A binder for this site on a HotDog ACOT-type domain-containing protein from the Terrabacteria group had to cover strands rich in small nonpolar side chains, satisfy exposed backbone groups, and accommodate a border of acidic residues and arginines. All structures and outcomes described here were computational predictions, and none was tested by experiment.

Target sequence: MPVADPTPEAKHIRDSIVTLSQMMRLEHANLHGNVHGGIVMKLVDEAGALTCMRHAQHPVVTVAMDNMSFRHPIQIGDLVTLTSRLTFVGRTSMEVRVEVEAENPFTGNRVHTNTAHLVYVALDTAGRPVPVPVLILETPEEQREFAEAEARQDERRAHRPAAGAKD

Starting sequence of the 67-residue minibinder: GEYYLDPENFIRLFLFRLERYGIDFDDSNEESLIEIFRDILEIAIEAGFEIDKDEYMDKLRERLASL

Co-folded model of the target and the binder:
């Protein structure tokens, strides 16, 4: 067997897509009927974690989450739909993109309210970081998003503060 | 975009997720929990996120001591 240790298996992005839907109720909102952003952030994190667990088949922990700002208010009675998909995987880490849509079920009006990115780490049964499968990229969009995520990571690492940098 | 990294909420979610997954810690393996948390913070730091590691570690120890 030329691959004596199994190379981490490879999986498609479509294999771990998660969709969650929930109607916003009174307990989710302030007195003016606007849904608290924290409720949506909790759903976003749950959707992202589910995608990552489906991909890795291990528990995961959240290590980073976008600071979300909502372009459109979400109100009581809206149907909120979250769609989560992987954009990038490292050795033990995974980045997801979560798209949030709000629909008024009486009018059918739908608006995209936010896109969030989150980063997770997969854990083994002892809670230690564990390798995750690599991604099979099927579409030009998937390839672009992966390259963009990789470039963001490279940019962050290259701009890490260096002591005493000189011109 | 900038990622949200509130230490209190980060630690609370971390511990909640471990418990939910059946990864339990007690006095006999508390140091293993601390090492794992440190490793995860280092992964986040290597990814470029601004994390005050000492602050997060101190808050984890405070949370564990309150049990």
């Amino acid at each position: 067997m030329p691959v004596a240790d199994p190379t981490p298996e490879a999986k498609h992005i479509r294999d771990s897509i998660v969709t969650l839907s929930q109607m916003m109720r009174l307990e989710h909102a302030n007195l003016h009927g606007n849904v608290h952003g924290g409720i949506v952030m909790k759903l976003v994190d749950e959707a992202g974690a589910l995608t990552c667990m489906r991909h890795a088949q291990h528990p995961v922990v959240t290590v980073a989450m976008d600071n979300m700002s909502f372009r459109h208010p979400i109100q009581i009675g809206d149907l909120v739909t979250l769609t989560s998909r992987l954009t990038f995987v490292g050795r033990t880490s995974m980045e997801v993109r979560v798209e949030v849509e709000a629909e008024n079920p009486f009018t059918g009006n739908r608006v995209h309210t936010n896109t969030a990115h989150l980063v997770y780490v997969a854990l083994d049964t002892a809670g230690r970081p564990v390798p995750v499968p690599v991604l099979i990229l099927e579409t030009p969009e998937e390839q672009r998003e992966f390259a963009e995520a990789e470039a963001r990571q490279d940019e962050r690492r290259a701009h890490r503060p260096a002591a005493g940098a000189k011109d | 975009g900038e990622y949200y990294l509130d230490p209190e909420n980060f630690i609370r979610l971390f511990l909640f997720r471990l418990e939910r997954y059946g990864i339990d810690f007690d006095d006999s393996n508390e140091e293993s929990l601390i090492e794992i948390f440190r490793d995860i913070l280092e992964i986040a730091i290597e990814a470029g996120f601004e994390i005050d590691k000492d602050e997060y570690m101190d808050k984890l120890r405070e949370r564990l001591a309150s049990l």

Initially, the binder's N-terminal loop ran along target residues A64 to N67, its first helix lay across V61 to V63, and its second helix reached G127 to P129 and R156. Each mutant was compared with the parent sequence, meaning the best design up to that point. All edited positions belonged to the binder.

## Mutant 1

Editing L to W at position 13, E to R at 35, I to M at 40 and I to M at 45 was predicted to make binding much weaker. In the parent, I40 in the second helix rested on target V61, while L13, E35 and I45 only grazed the target. No reliable pose emerged, and the loss could not be assigned to one edit.

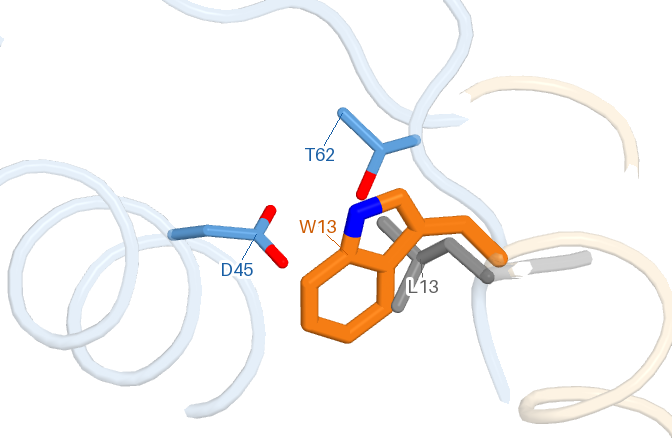
L to W at position 13, overlaid on the parent pose near target D45 and T62, with the old side chain gray, the new one orange and target residues blue. Here and below, any dashes link polar atoms that lie close in one sampled model; the text counts only contacts that most of the models share.

## Mutant 2

Computationally, the binder carrying F to M at position 10 bound less favorably than the parent sequence. Both side chains met target V63 from the first helix. Despite some gains elsewhere, the backbone hydrogen bonds from binder E2 and Y4 to target N67 and M65 disappeared, suggesting that the rigid ring helped position the neighboring loop.

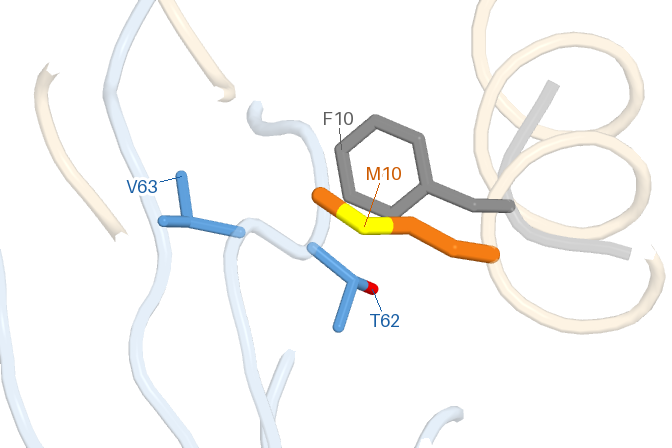
F to M at position 10, with target T62 and V63.

## Mutant 3

All told, the mutant with E to R at position 2 was predicted to bind about as well as the parent and was not retained. A backbone hydrogen bond with target N67 gave way to light contact with D66 and N67. Tolerance of the charge reversal suggested that this loop side chain contributed little.

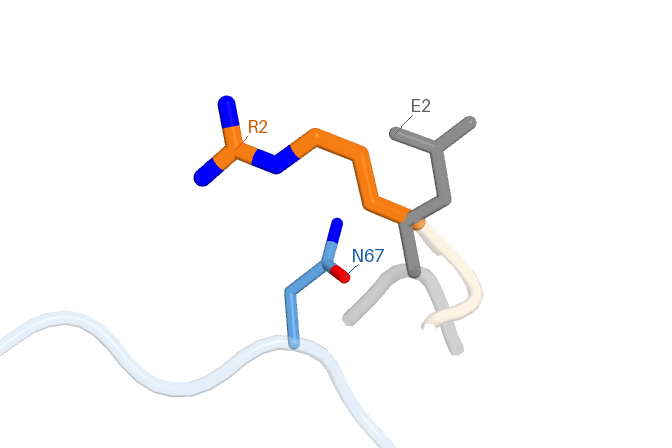
E to R at position 2, with target N67.

## Mutant 4

With Y to M at position 3, predicted binding improved, and this mutant became the parent sequence. Tyrosine had lain against target A64, M65 and D66. Methionine kept the latter two and reached H117 and V119, probably because its flexible chain fitted between the strands. Binder L5, L13 and Y21 also gained interactions, although E2 lost its backbone hydrogen bond and I23 left target G127.

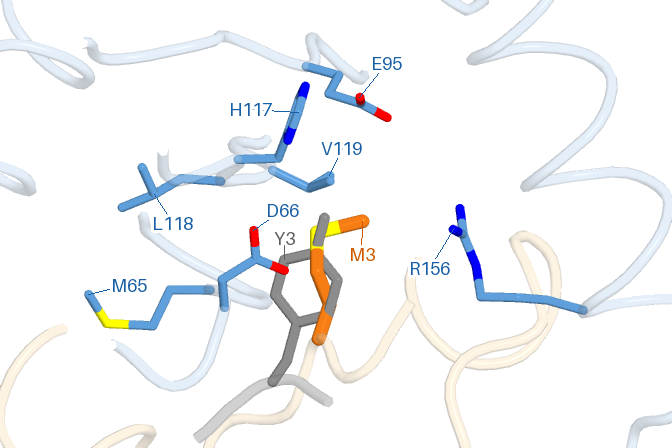
Y to M at position 3, with target M65, D66, H117, L118 and V119.

## Mutant 5

The binder was modified by L to T at position 5, R to K at 17, E to R at 46 and F to N at 49, and its predicted affinity fell sharply. In the parent, R17 formed a salt bridge with target D45, and the E46 backbone bonded to R157. L5 covered target T62, V63 and M65, while F49 covered A64, V119 and R156. The mutant could not be placed reliably. Making both nonpolar residues polar was a plausible but unisolated cause.

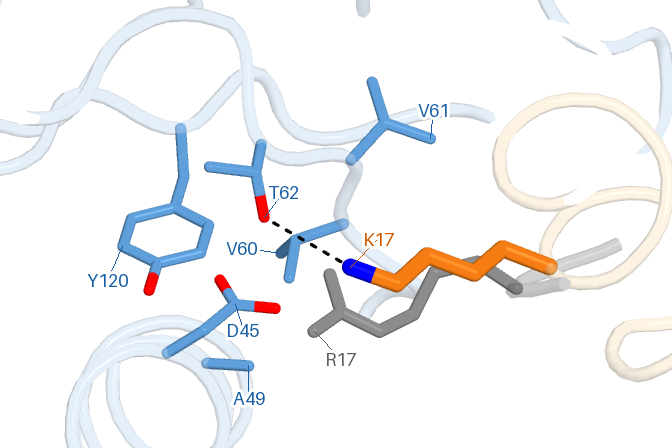
R to K at position 17, with target D45, V61 and T62.

## Mutant 6

Relative to the parent sequence, E to K at position 2, F to Y at 14, I to V at 36 and I to L at 45 made the modelled interaction far weaker. Only I36 had been in firm contact, against target G127 and R128. The mutant's position was uncertain, and the old contacts did not explain so large a loss from mostly conservative edits.

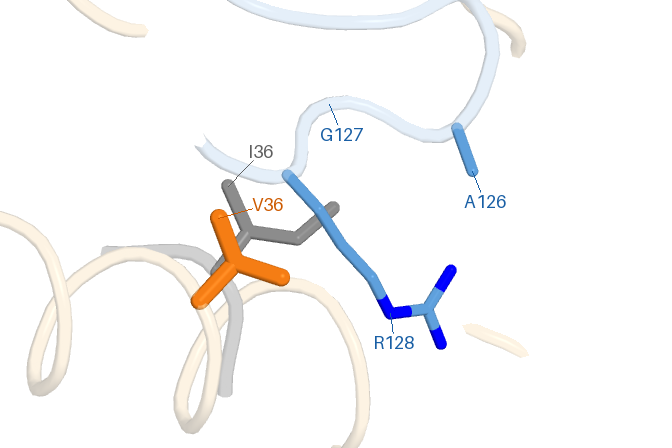
I to V at position 36, with target A126, G127 and R128.

## Mutant 7

When edited from F to D at position 10, the binder was expected to bind much less strongly. Phenylalanine had covered target V63, and aspartate yielded no dependable complex. Burying a carboxylate against valine was probably costly, consistent with the smaller penalty for nonpolar methionine.

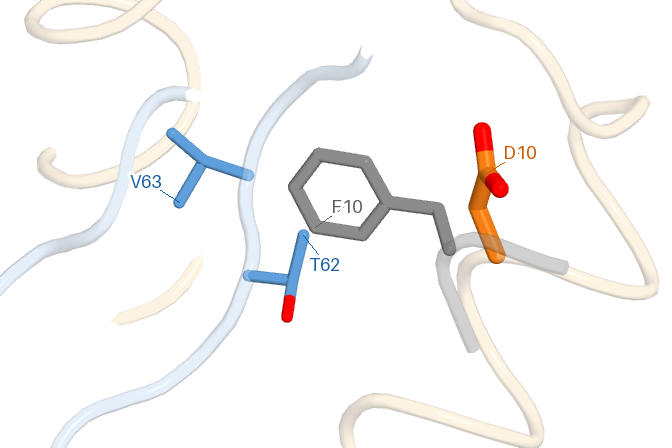
F to D at position 10, with target T62 and V63.

## Mutant 8

Computationally, L to A at position 5 compared very unfavorably with the parent sequence. Leucine in this loop had spanned target T62, V63 and M65, whereas alanine only brushed V63. Added contacts from binder E2 and Y4 to target N67 did not compensate, suggesting that nonpolar bulk here mattered more.

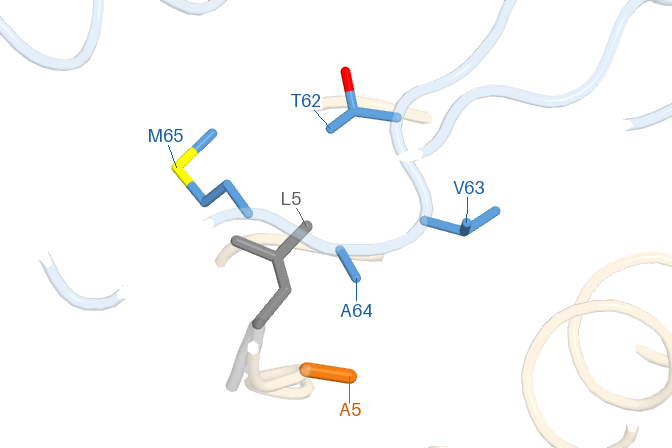
L to A at position 5, with target T62, V63, A64 and M65.

## Mutant 9

Overall, the mutant with E to A at position 46 was predicted to bind far more weakly. E46, in the second helix, had bonded to target R157 through its backbone, and the mutant lacked a trustworthy pose. Because alanine retains the same backbone groups, that contact did not explain the result.

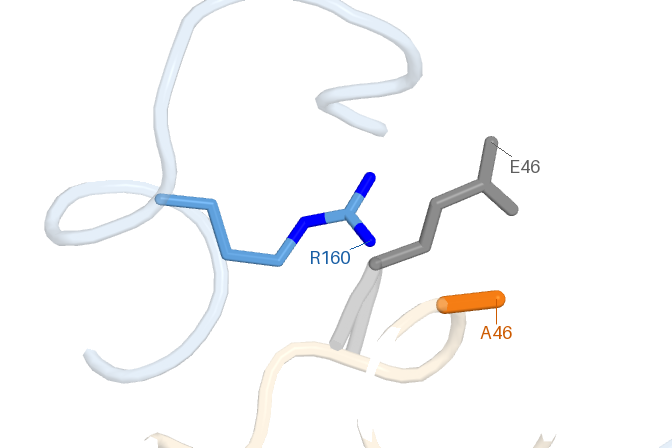
E to A at position 46, with target R160.

## Mutant 10

With D to F at position 39, predicted binding weakened greatly. This aspartate in the second helix had formed a salt bridge with target R128 and lain against P129. No convincing complex was obtained. Phenylalanine removed the complementary charge and added bulk, either of which could have been responsible.

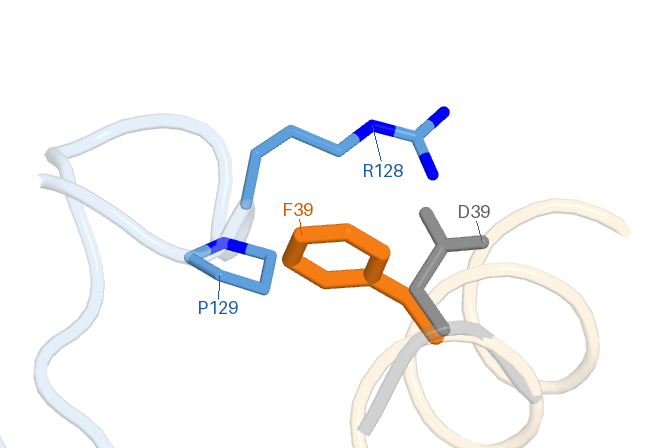
D to F at position 39, overlaid on the parent pose beside target R128 and P129.

## Mutant 11

The binder was modified by A to L at position 47, and its predicted affinity rose. Leucine preserved the backbone hydrogen bond to target R156 and added contact with S93, apparently filling space that alanine left open at the end of the second helix. The new parent sequence carried M3 and L47.

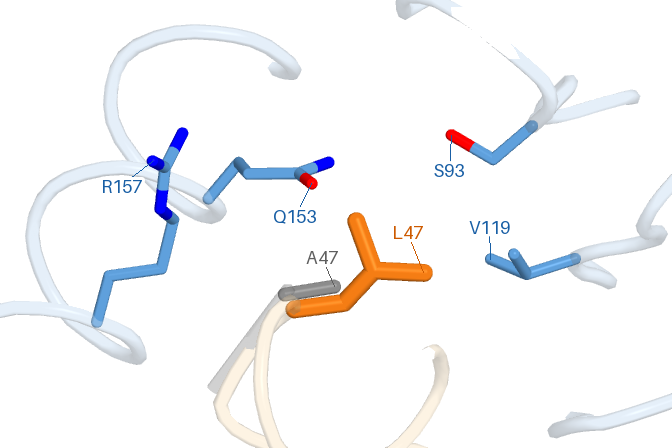
A to L at position 47, with target S93, V119, Q153 and R157.

## Mutant 12

Relative to the parent sequence, R to E at position 17, Y to E at 21, E to D at 35 and L to M at 47 made the computed interaction much weaker. Position 17 lost its salt bridge to target D45 and hydrogen bond to T62. Position 21 kept P59 but lost M53 and V60. D35 merely grazed target R128, while M47 kept leucine's contacts and added V119. The new acids in the first helix were the likeliest cause, particularly near target D45, though neither was tested alone.

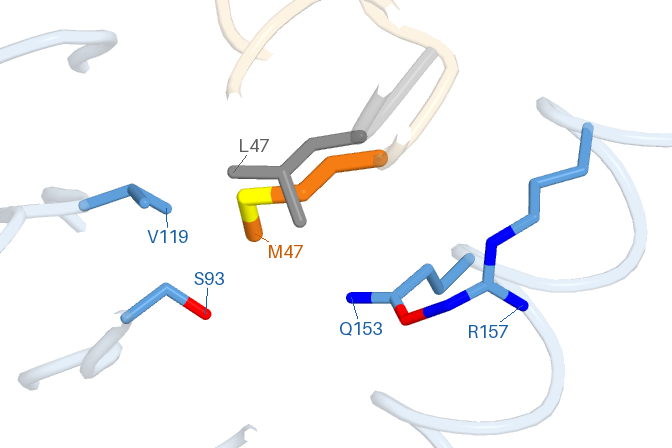
L to M at position 47, with target S93, V119, Q153 and R157.

## Mutant 13

Editing L to I at position 5, F to W at 10, E to W at 46 and F to D at 49 was predicted to make binding much weaker. L5, F10 and F49 had together covered target T62 to M65, while E46 lay loosely near R157 and R160. With no reliable pose, the possible costs of altered shape and of a charge at position 49 could not be separated.

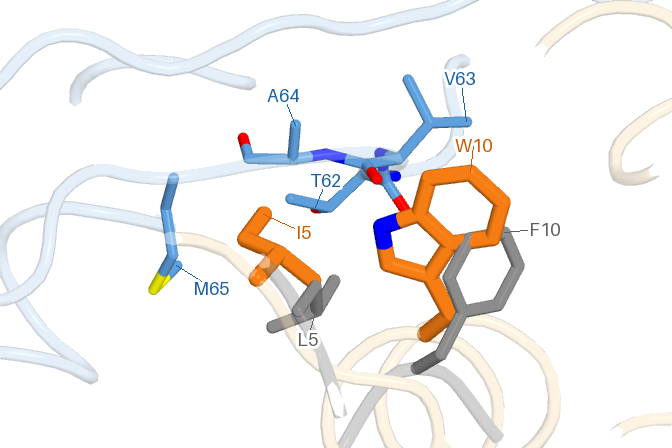
L to I at position 5 and F to W at 10, overlaid on the parent pose beside target T62 to M65.

## Mutant 14

Computationally, the binder carrying R to H at position 17 bound comparably to the parent sequence, which was kept. Histidine replaced the salt bridge to target D45 with a hydrogen bond and still bonded to T62. Both it and binder F14 settled against target V61. Hydrogen bonding and ring contact apparently could substitute for the ion pair.

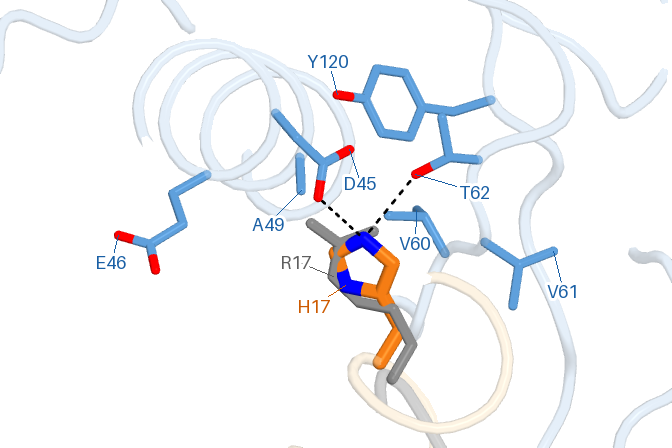
R to H at position 17, with target D45, V61 and T62.

## Mutant 15

All told, the mutant with M to L at position 3 was predicted to bind more weakly. Leucine touched target A64 and kept M65, D66 and H117, but lost L118 and V119. Together with the tyrosine result, this suggested that unbranched reach mattered beyond hydrophobicity alone.

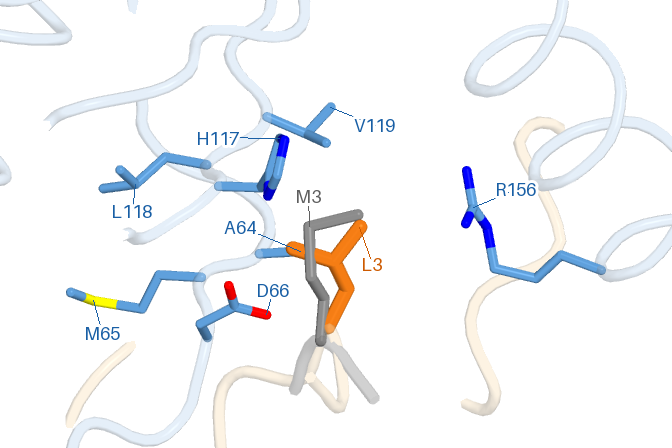
M to L at position 3, with target A64 to D66 and H117 to V119.

## Mutant 16

With E to N at position 2, R to H at 17, S to R at 32 and I to V at 40, predicted binding improved, and all four edits entered the parent sequence. N2 remained peripheral, and H17 again bonded to target D45 and T62. Unlike serine, R32 in the second helix reached the backbone of target A126, although it lay near the like-charged R128. V40 kept target V61 but lost L123, and binder Y21 lost its hydrogen bond to V60. H17 alone had been neutral, so the gain probably involved the other edits or their combination.

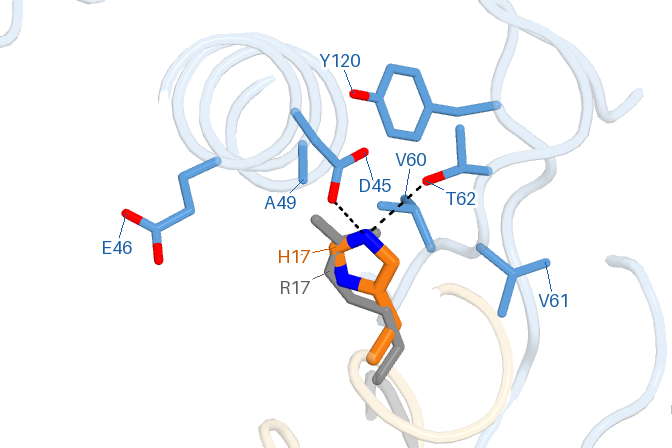
R to H at position 17, with target D45, V60, V61 and T62.

## Mutant 17

The binder was modified by E to D at position 46, and its predicted affinity held roughly steady, leaving the parent unchanged. The shorter acid preserved the backbone hydrogen bond to target R157, suggesting that glutamate's full length was unnecessary.

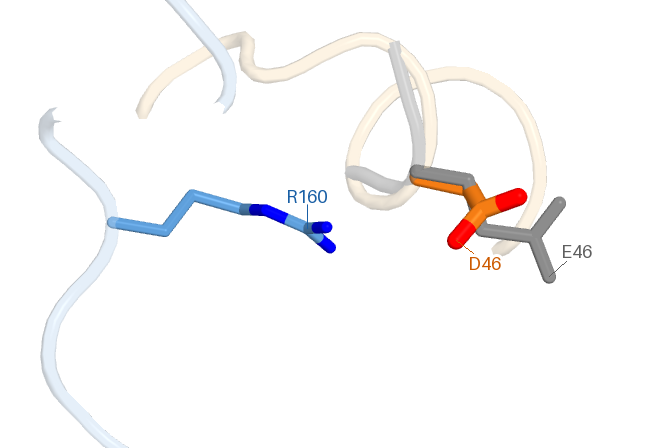
E to D at position 46, with target R160.

## Mutant 18

Relative to the parent sequence, E to R at position 46 made the modelled interaction neither clearly stronger nor weaker, and the edit was not retained. Arginine only skimmed target R157, and binder L5 lost contact with M65. Negative charge thus seemed dispensable here, leaving the alanine result on an earlier parent unexplained.

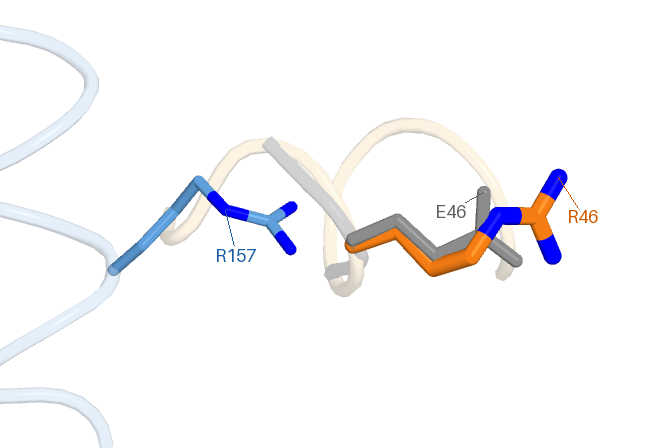
E to R at position 46, with target R157.

## Final design and site preferences

Mutant 16 was the best design overall, with a confidently modelled interface and far better predicted binding than the start. It carried N2, M3, H17, R32, V40 and L47.

Final sequence: GNMYLDPENFIRLFLFHLERYGIDFDDSNEERLIEIFRDVLEIAIELGFEIDKDEYMDKLRERLASL

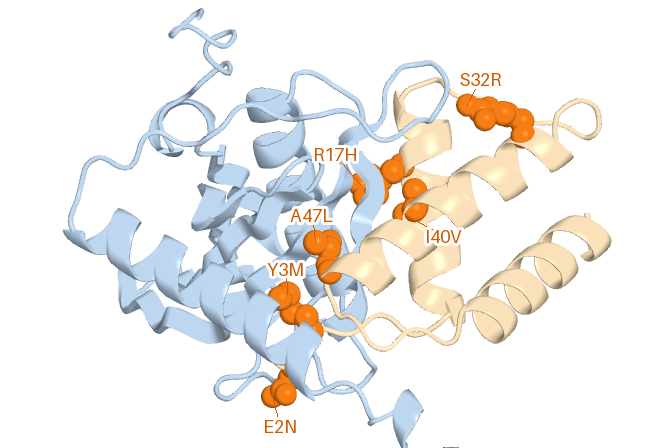
The final complex, with the target pale blue, the binder pale orange and side chains differing from the start shown as orange spheres.

The predictions favored nonpolar cover of the target strand from V61 to M65. Single edits supported a long, flexible methionine at binder position 3, leucine's bulk at 5 and phenylalanine at 10, with leucine at 47 reaching target S93. Binder F14, Y21, V40, I43 and F49 extended this cover, and the Y4 backbone paired with target M65, although these residues were not tested individually.

Among polar positions, the predictions favored arginine or histidine at 17, bonding to target D45 and T62, and aspartate at 39 near target R128. R32 was supported only in combination. Position 2 tolerated charge reversal, and 46 accepted glutamate, aspartate or arginine. The edits to avoid were tyrosine or leucine at 3, alanine at 5 or 46, methionine and especially aspartate at 10, and phenylalanine at 39. Combined edits also argued, less directly, against acids at 17 and 21 and polar residues at 49.